Client: What surface does this binder cover on its target, a DUF2795 domain-containing protein from Halobacteriales?

Consultant: A mostly helical face and the loops beside it. All structures and binding outcomes here are computed, not measured.

Client: The target sequence is: MRITETRQLFTESCEYPTDAATVADRVGDVEIEAPTGDTTTVETVLARSNVGTYESADDVYTALMGNLDDSFIGLKYYDDRGDNQPHPHRNWH

The starting minibinder, our first template, is: SPIIYMKRIQANAPGYSRKEIYMALRMSLRELKRNEEEGVYSKREVRELRELAIRFFDILEAN

In silico complex, binder last:
């Protein structure tokens, strides 16, 4: 499952407010796949959070994003071409 | 305030690079983590931080 799909999963799988143990019980085994093909689970990632109670699905979703490794969210989403190429933002002034 | 800074980025998101949007995402997630540990934000501010994080991620995924 891609990370963006987890938002709807958390909405549909739990009633809110809920605790971390309930989330882990219901959806903890769900695998999250990085664009690289690397995988982890919801429970592995959320275990890194100190949150005991989630108020909404978006609370769970942002807790997940905040504890995922950068490879799941991270550097593939921005384009840093280095200094030897023209940068429109650098050349506008 | 970090929230004001990030709201400014969201308001003019096309004017920012993907790297800048990614850094704004990480900043919003870092503030949520800090609040988890320290309780420094109101309920409204936490809601705003969550919305900002989701919005920045949606922008990155759309591109």
């Amino acid at each position: 499952m891609r990370i963006t799909e987890t938002r709807q999963l958390f909405t549909e799988s739990c009633e809110y407010p809920t605790d971390a143990a309930t989330v882990a019980d219901r959806v903890g085994d769900v695998e999250i796949e990085a664009p690289t093909g690397d995988t982890t689970t919801v429970e592995t990632v959320l275990a890194r959070s100190n949150v005991g109670t989630y108020e909404s699905a978006d609370d769970v979703y942002t807790a997940l994003m905040g504890n995922l490794d950068d490879s799941f969210i991270g550097l593939k989403y921005y384009d840093d071409r280095g200094d030897n190429q023209p940068h429109p933002h650098r050349n506008w002034h | 305030s970090p929230i004001i800074y990030m709201k400014r980025i969201q308001a003019n998101a096309p004017g920012y690079s993907r790297k800048e949007i990614y850094m704004a995402l990480r900043m919003s997630l870092r503030e949520l983590k800090r609040n988890e540990e320290e309780g420094v934000y109101s309920k409204r501010e936490v809601r705003e931080l969550r919305e900002l994080a989701i919005r920045f991620f949606d922008i990155l995924e759309a591109n």

Binder Arg18 rests on target Tyr77 and Tyr78, Leu32 grazes Thr62, and Phe57 lies against Ile3, Thr4, Met65 and Ile73. Would Arg18→Ala/Leu32→Gln/Phe57→Tyr compromise the hold?

Consultant: Yes, severely, in the prediction. The binder docks differently, Ala18 and Gln32 have no lasting contacts, and Tyr57 meets only target Pro35 and Ile73. A hydroxyl may suit that greasy patch poorly, but the three changes cannot be separated.

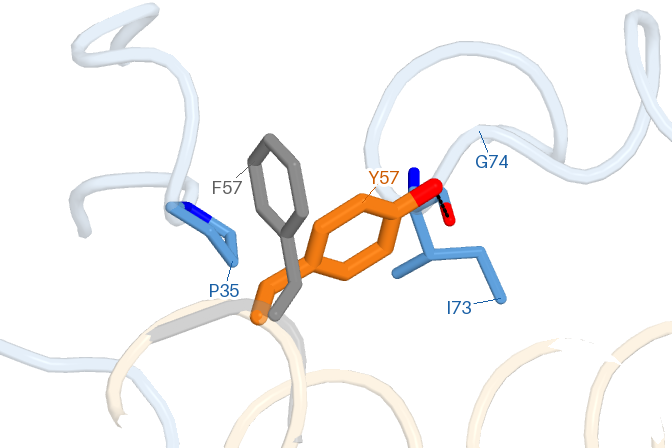
Phe57→Tyr near target Pro35 and Ile73, with the old side chain gray, the new orange and target residues blue. Dashes in these pictures mark polar contacts in a single prediction; only those that persist from model to model count as bonds in the text.

Client: Binder Ala53, in helix 3, just brushes target Thr62. Would Ala53→His tighten or loosen the grip?

Consultant: Loosen it greatly, by prediction. No reliable binding arrangement emerges, perhaps because the ring needs more room than exists there.

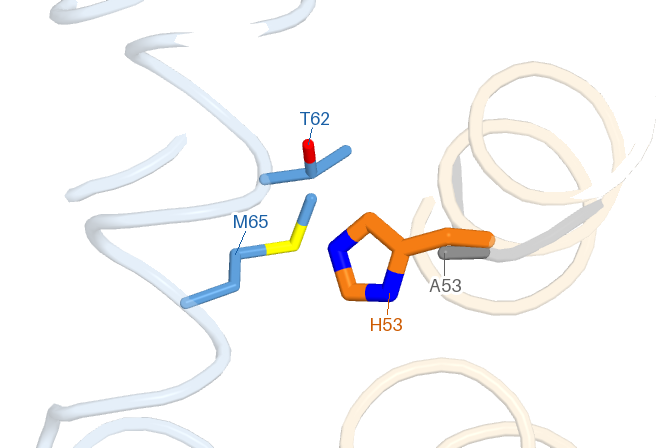
Ala53→His overlaid on the template's pose, near target Thr62 and Met65.

Client: Binder Gly15, in a loop, has no regular partner. In helix 2, Arg26 pairs with target Asp70, and Glu36 hydrogen-bonds to Ser49 and the Asn50 backbone. Good or bad: Gly15→Leu/Arg26→Lys/Glu36→Leu?

Consultant: Predicted to be very bad, with no convincing docking. Leucine cannot make glutamate's hydrogen bonds, though either other change could also be responsible.

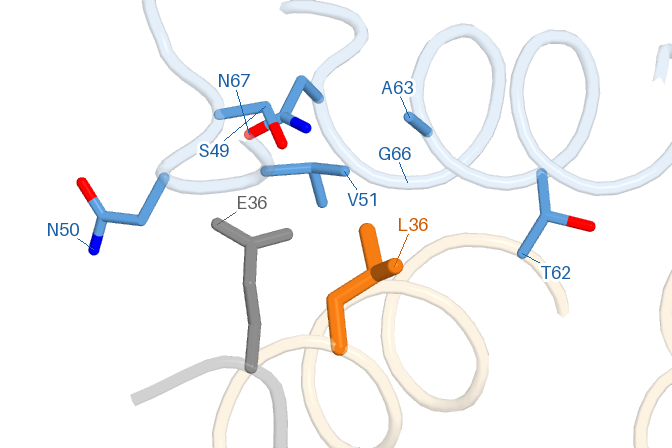
Glu36→Leu near target Ser49, Asn50 and Val51.

Client: Binder Leu25 lightly touches target Ile73. Where does Leu25→Ile stand against the template?

Consultant: Behind it in predicted binding. That contact fades and the binder shifts. Isoleucine branches nearer the backbone and may fit this helical position less well.

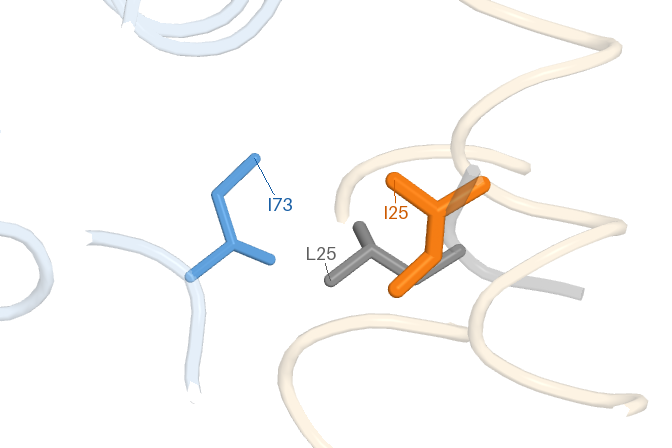
Leu25→Ile beside target Ile73.

Client: Binder Arg50, in helix 3, forms a salt bridge with target Asp59 and leans on Thr62. With Arg50→Pro, would this be a poorer binder?

Consultant: Yes, a much poorer one is predicted. Only the Thr62 contact remains, and proline, lacking a backbone hydrogen-bond donor, probably disturbs the helix.

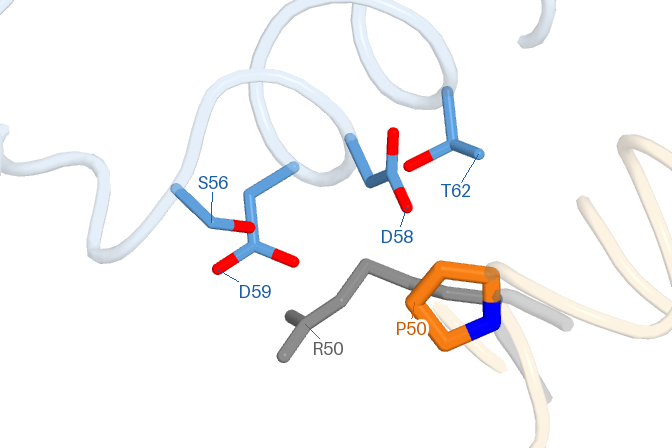
Arg50→Pro near target Asp59 and Thr62.

Client: Binder Leu32 and Glu37 skim target Thr62 and Asn50 respectively, while Glu61 rests on Thr4. Say we introduce Leu32→Gln/Glu37→Gln/Glu61→Val. Gain, loss or no real change?

Consultant: A predicted loss. Gln32 gains a hydrogen bond to target Thr62 and the other two keep their partners, so the contacts do not explain it.

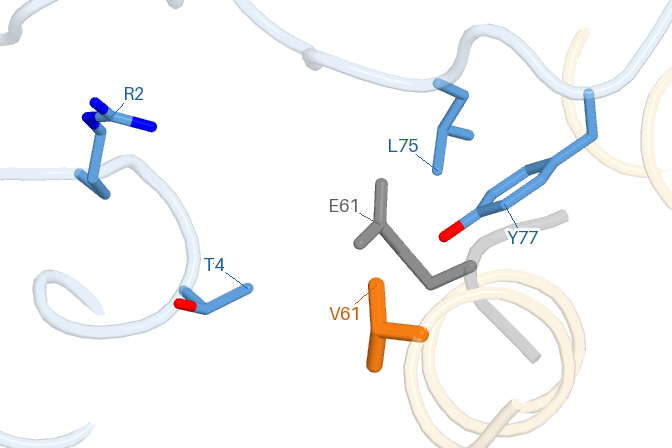
Glu61→Val near target Arg2 and Thr4.

Client: Back to binder Arg50 and its bridge to target Asp59. Would Arg50→Ser compromise the hold?

Consultant: Unlikely; the predicted hold stays about the same. Serine hydrogen-bonds to target Thr62, and the binder shifts, bringing its Leu29 against target Leu68 and Ile73. The salt bridge therefore seems replaceable.

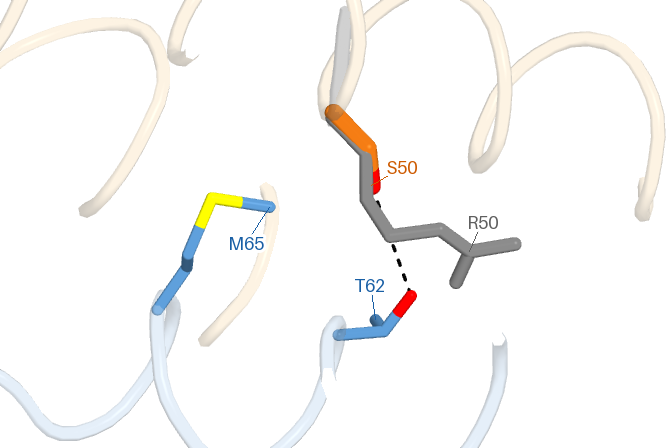
Arg50→Ser near target Thr62 and Met65.

Client: Binder Ile54 nestles among target Arg7, Asp58, Tyr61 and Thr62. Would Ile54→Met tighten or loosen the grip?

Consultant: Loosen it, according to the model. Methionine loses target Arg7 and Tyr61, suggesting that a compact, branched side chain fills this spot better than a flexible one.

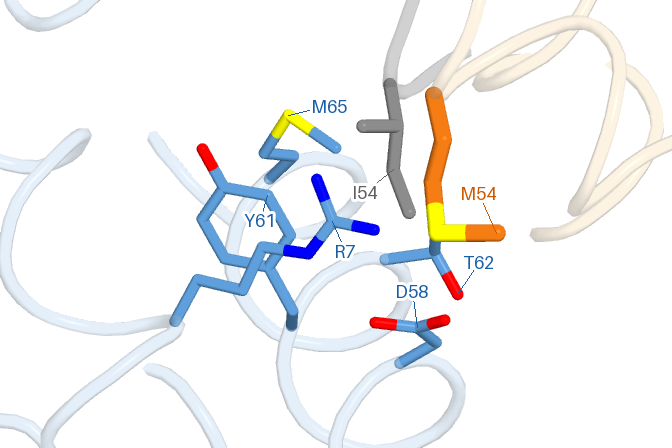
Ile54→Met among target Arg7, Asp58, Tyr61 and Thr62.

Client: Binder Leu29, in helix 2, covers target Thr62, Met65 and Gly66. Good or bad: Leu29→Met?

Consultant: Very bad for predicted binding. Only the Met65 contact survives. Both side chains are hydrophobic, so shape probably matters here.

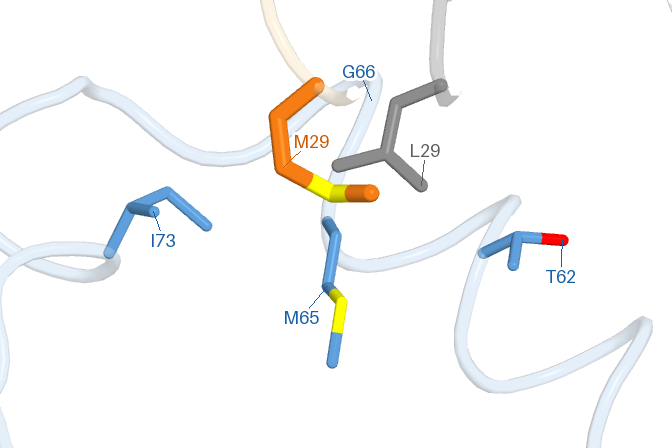
Leu29→Met near target Thr62, Met65 and Gly66.

Client: Binder Arg50 still contacts target Asp59 and Thr62. Where does Arg50→His stand?

Consultant: Ahead in predicted binding, so it becomes the template. Histidine hydrogen-bonds to target Thr62, as serine does, but also lies against Asp58, Tyr61 and Met65, which may be its advantage. The binder shifts, and its Arg26 reaches target Leu75.

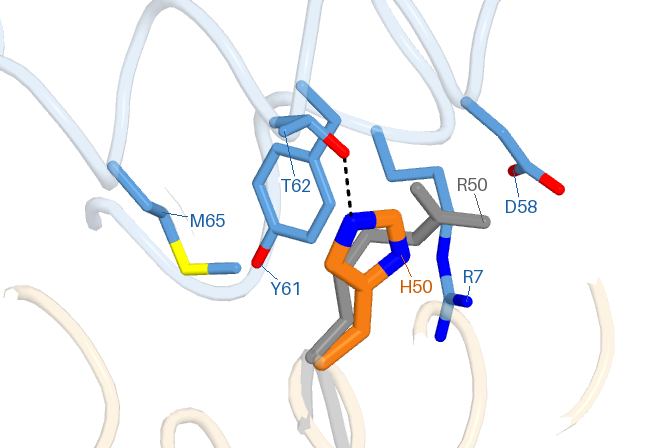
Arg50→His among target Asp58, Tyr61, Thr62 and Met65.

Client: Binder Gln10, in helix 1, makes no lasting target contact. Would Gln10→Leu give a poorer binder?

Consultant: No, a better one is predicted, and we carry it forward. Leucine stays clear of the target too, so the contacts offer no explanation.

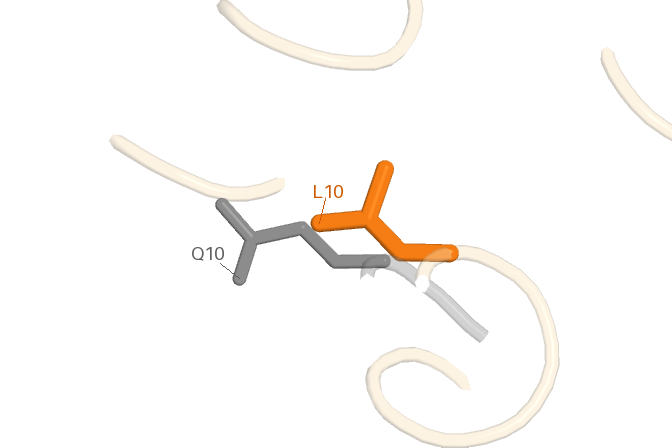
Gln10→Leu, with no target residue close enough to draw.

Client: Binder Tyr5 now hydrogen-bonds to the backbone of target Pro86, Lys19 rests on Tyr78, and Glu37 has no partner. Say we make Tyr5→Arg/Lys19→Ala/Glu37→Arg. Gain or loss?

Consultant: A computed loss. None of the new residues engages the target steadily. Giving up the Pro86 and Tyr78 contacts is a plausible cause, though neither is tested alone.

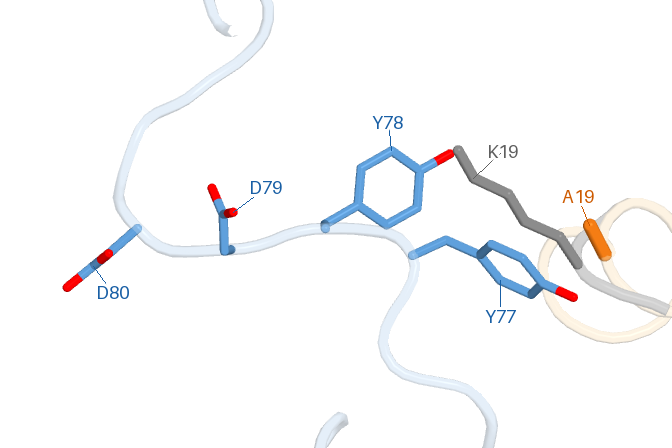
Lys19→Ala near target Tyr78.

Client: Binder Lys19 touches target Tyr78, Tyr22 spans Ile73, Gly74, Leu75 and Tyr78, and Asn35 has no steady partner. Would Lys19→Arg/Tyr22→Leu/Asn35→His compromise the hold?

Consultant: Unlikely; the predicted hold tightens, making this the template. Arg19 keeps Tyr78, Leu22 keeps all but Gly74, and His35 grazes Thr62. Leucine may suit that hydrophobic stretch, but the credit belongs to the set.

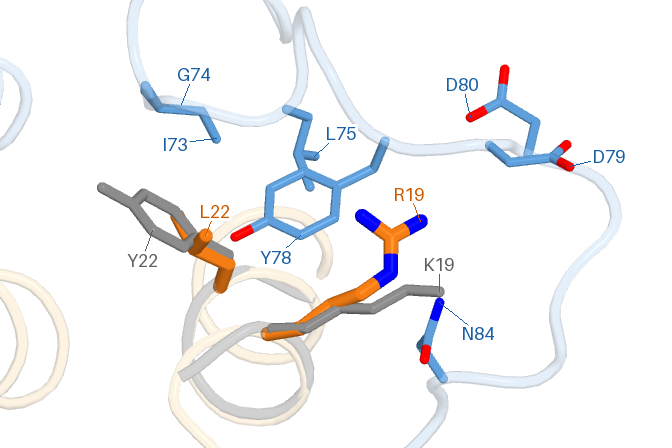
Tyr22→Leu/Lys19→Arg near target Ile73, Leu75 and Tyr78.

Client: Binder Tyr5 now lies on target Trp92, His50 engages Asp58, Tyr61 and Thr62, and Glu51 pairs with Arg7. Would Tyr5→Arg/His50→Arg/Glu51→Asp tighten or loosen the grip?

Consultant: The modelled grip loosens sharply. Arg50 regains target Asp59, but Arg5 and Asp51 lose their partners, and helix 2 slips off target Tyr78. This fits the earlier preference for histidine, although the shorter acid or missing tyrosine could contribute.

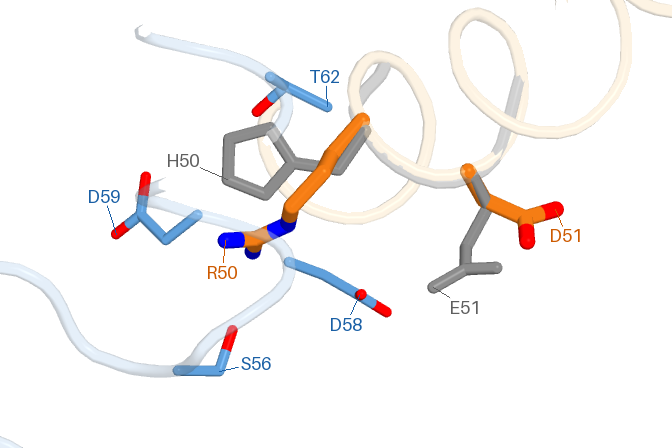
His50→Arg/Glu51→Asp near target Asp58, Asp59 and Thr62.

Client: Binder Glu61 now forms a salt bridge with target Arg2 and touches Pro35. Good or bad: Glu61→Ile?

Consultant: Very bad, the prediction says. Isoleucine settles on target Thr4, and the binder shifts, losing contacts with Tyr78 and Leu75. The charge pair probably helps anchor the template's position.

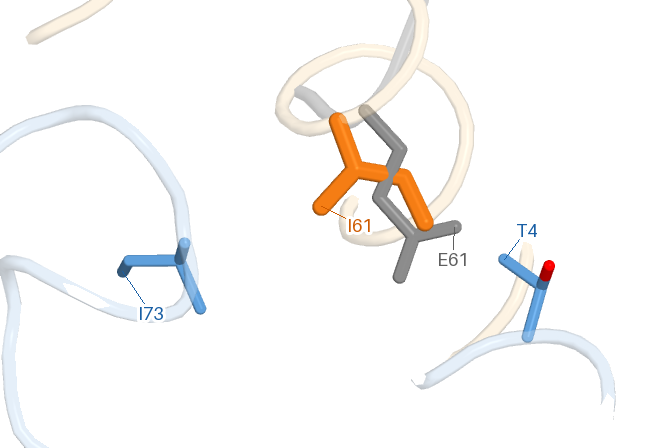
Glu61→Ile near target Thr4 and Ile73.

Client: Binder Arg18 brushes target Pro35, Leu25 sits on Ile73, and Ala53 on Met65. Where does Arg18→Ile/Leu25→Asn/Ala53→Gly stand?

Consultant: Far behind in predicted binding, without a dependable complex. Asparagine is polar and glycine tends to destabilize helices, so both could weaken the hydrophobic contact, but no change is isolated.

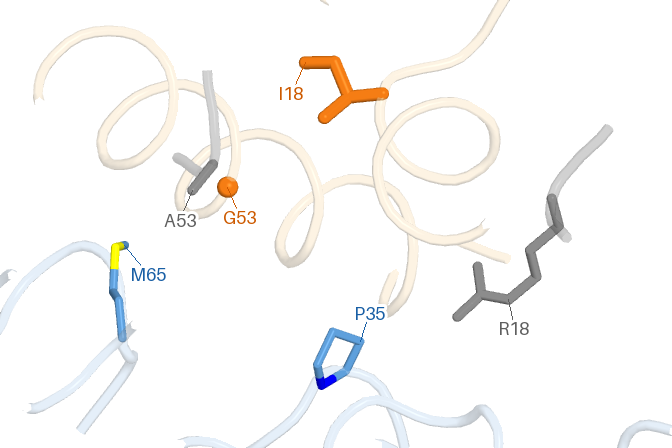
Arg18→Ile/Ala53→Gly overlaid on the template's pose, near target Pro35 and Met65.

Client: Which design comes out best?

Consultant: The mutant carrying Gln10→Leu/Lys19→Arg/Tyr22→Leu/Asn35→His/Arg50→His. It has a confidently modelled interface and is predicted to bind far better than the start.

Its sequence is: SPIIYMKRILANAPGYSRREILMALRMSLRELKRHEEEGVYSKREVRELHELAIRFFDILEAN

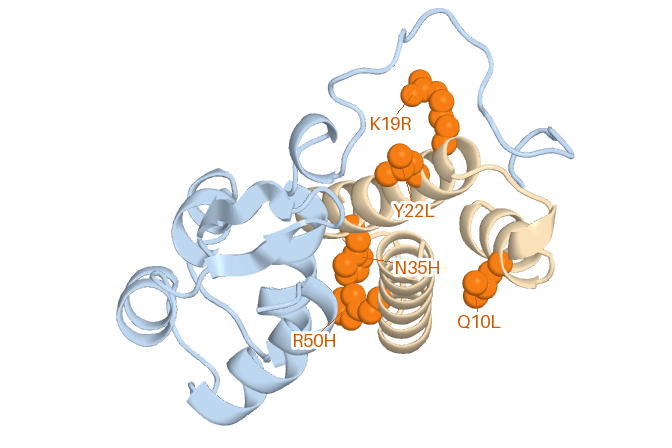
The final complex, with the target pale blue, the binder pale orange and side chains that differ from the start as orange spheres.

Client: So what does this target want from a binder?

Consultant: The predictions favor well-fitted hydrophobic side chains on helices 2 and 3. Binder Leu29 and Phe57 cover target Met65, Leu68 and Ile73, supported by Leu25 and a small Ala53. Ile54 meets target Tyr61, and Leu22 reaches Leu75 and Tyr78. At binder position 50 they favor histidine, which both packs and hydrogen-bonds to target Thr62.

Around that center, the model pairs binder Glu61 with target Arg2, Glu51 with Arg7, Arg26 with Asp70, and Glu36 with Ser49 and Asn67; of these, only Glu61 is tested alone. The predictions disfavor isoleucine at binder position 25 or 61, methionine at 29 or 54, proline at 50 and a bulky histidine at 53.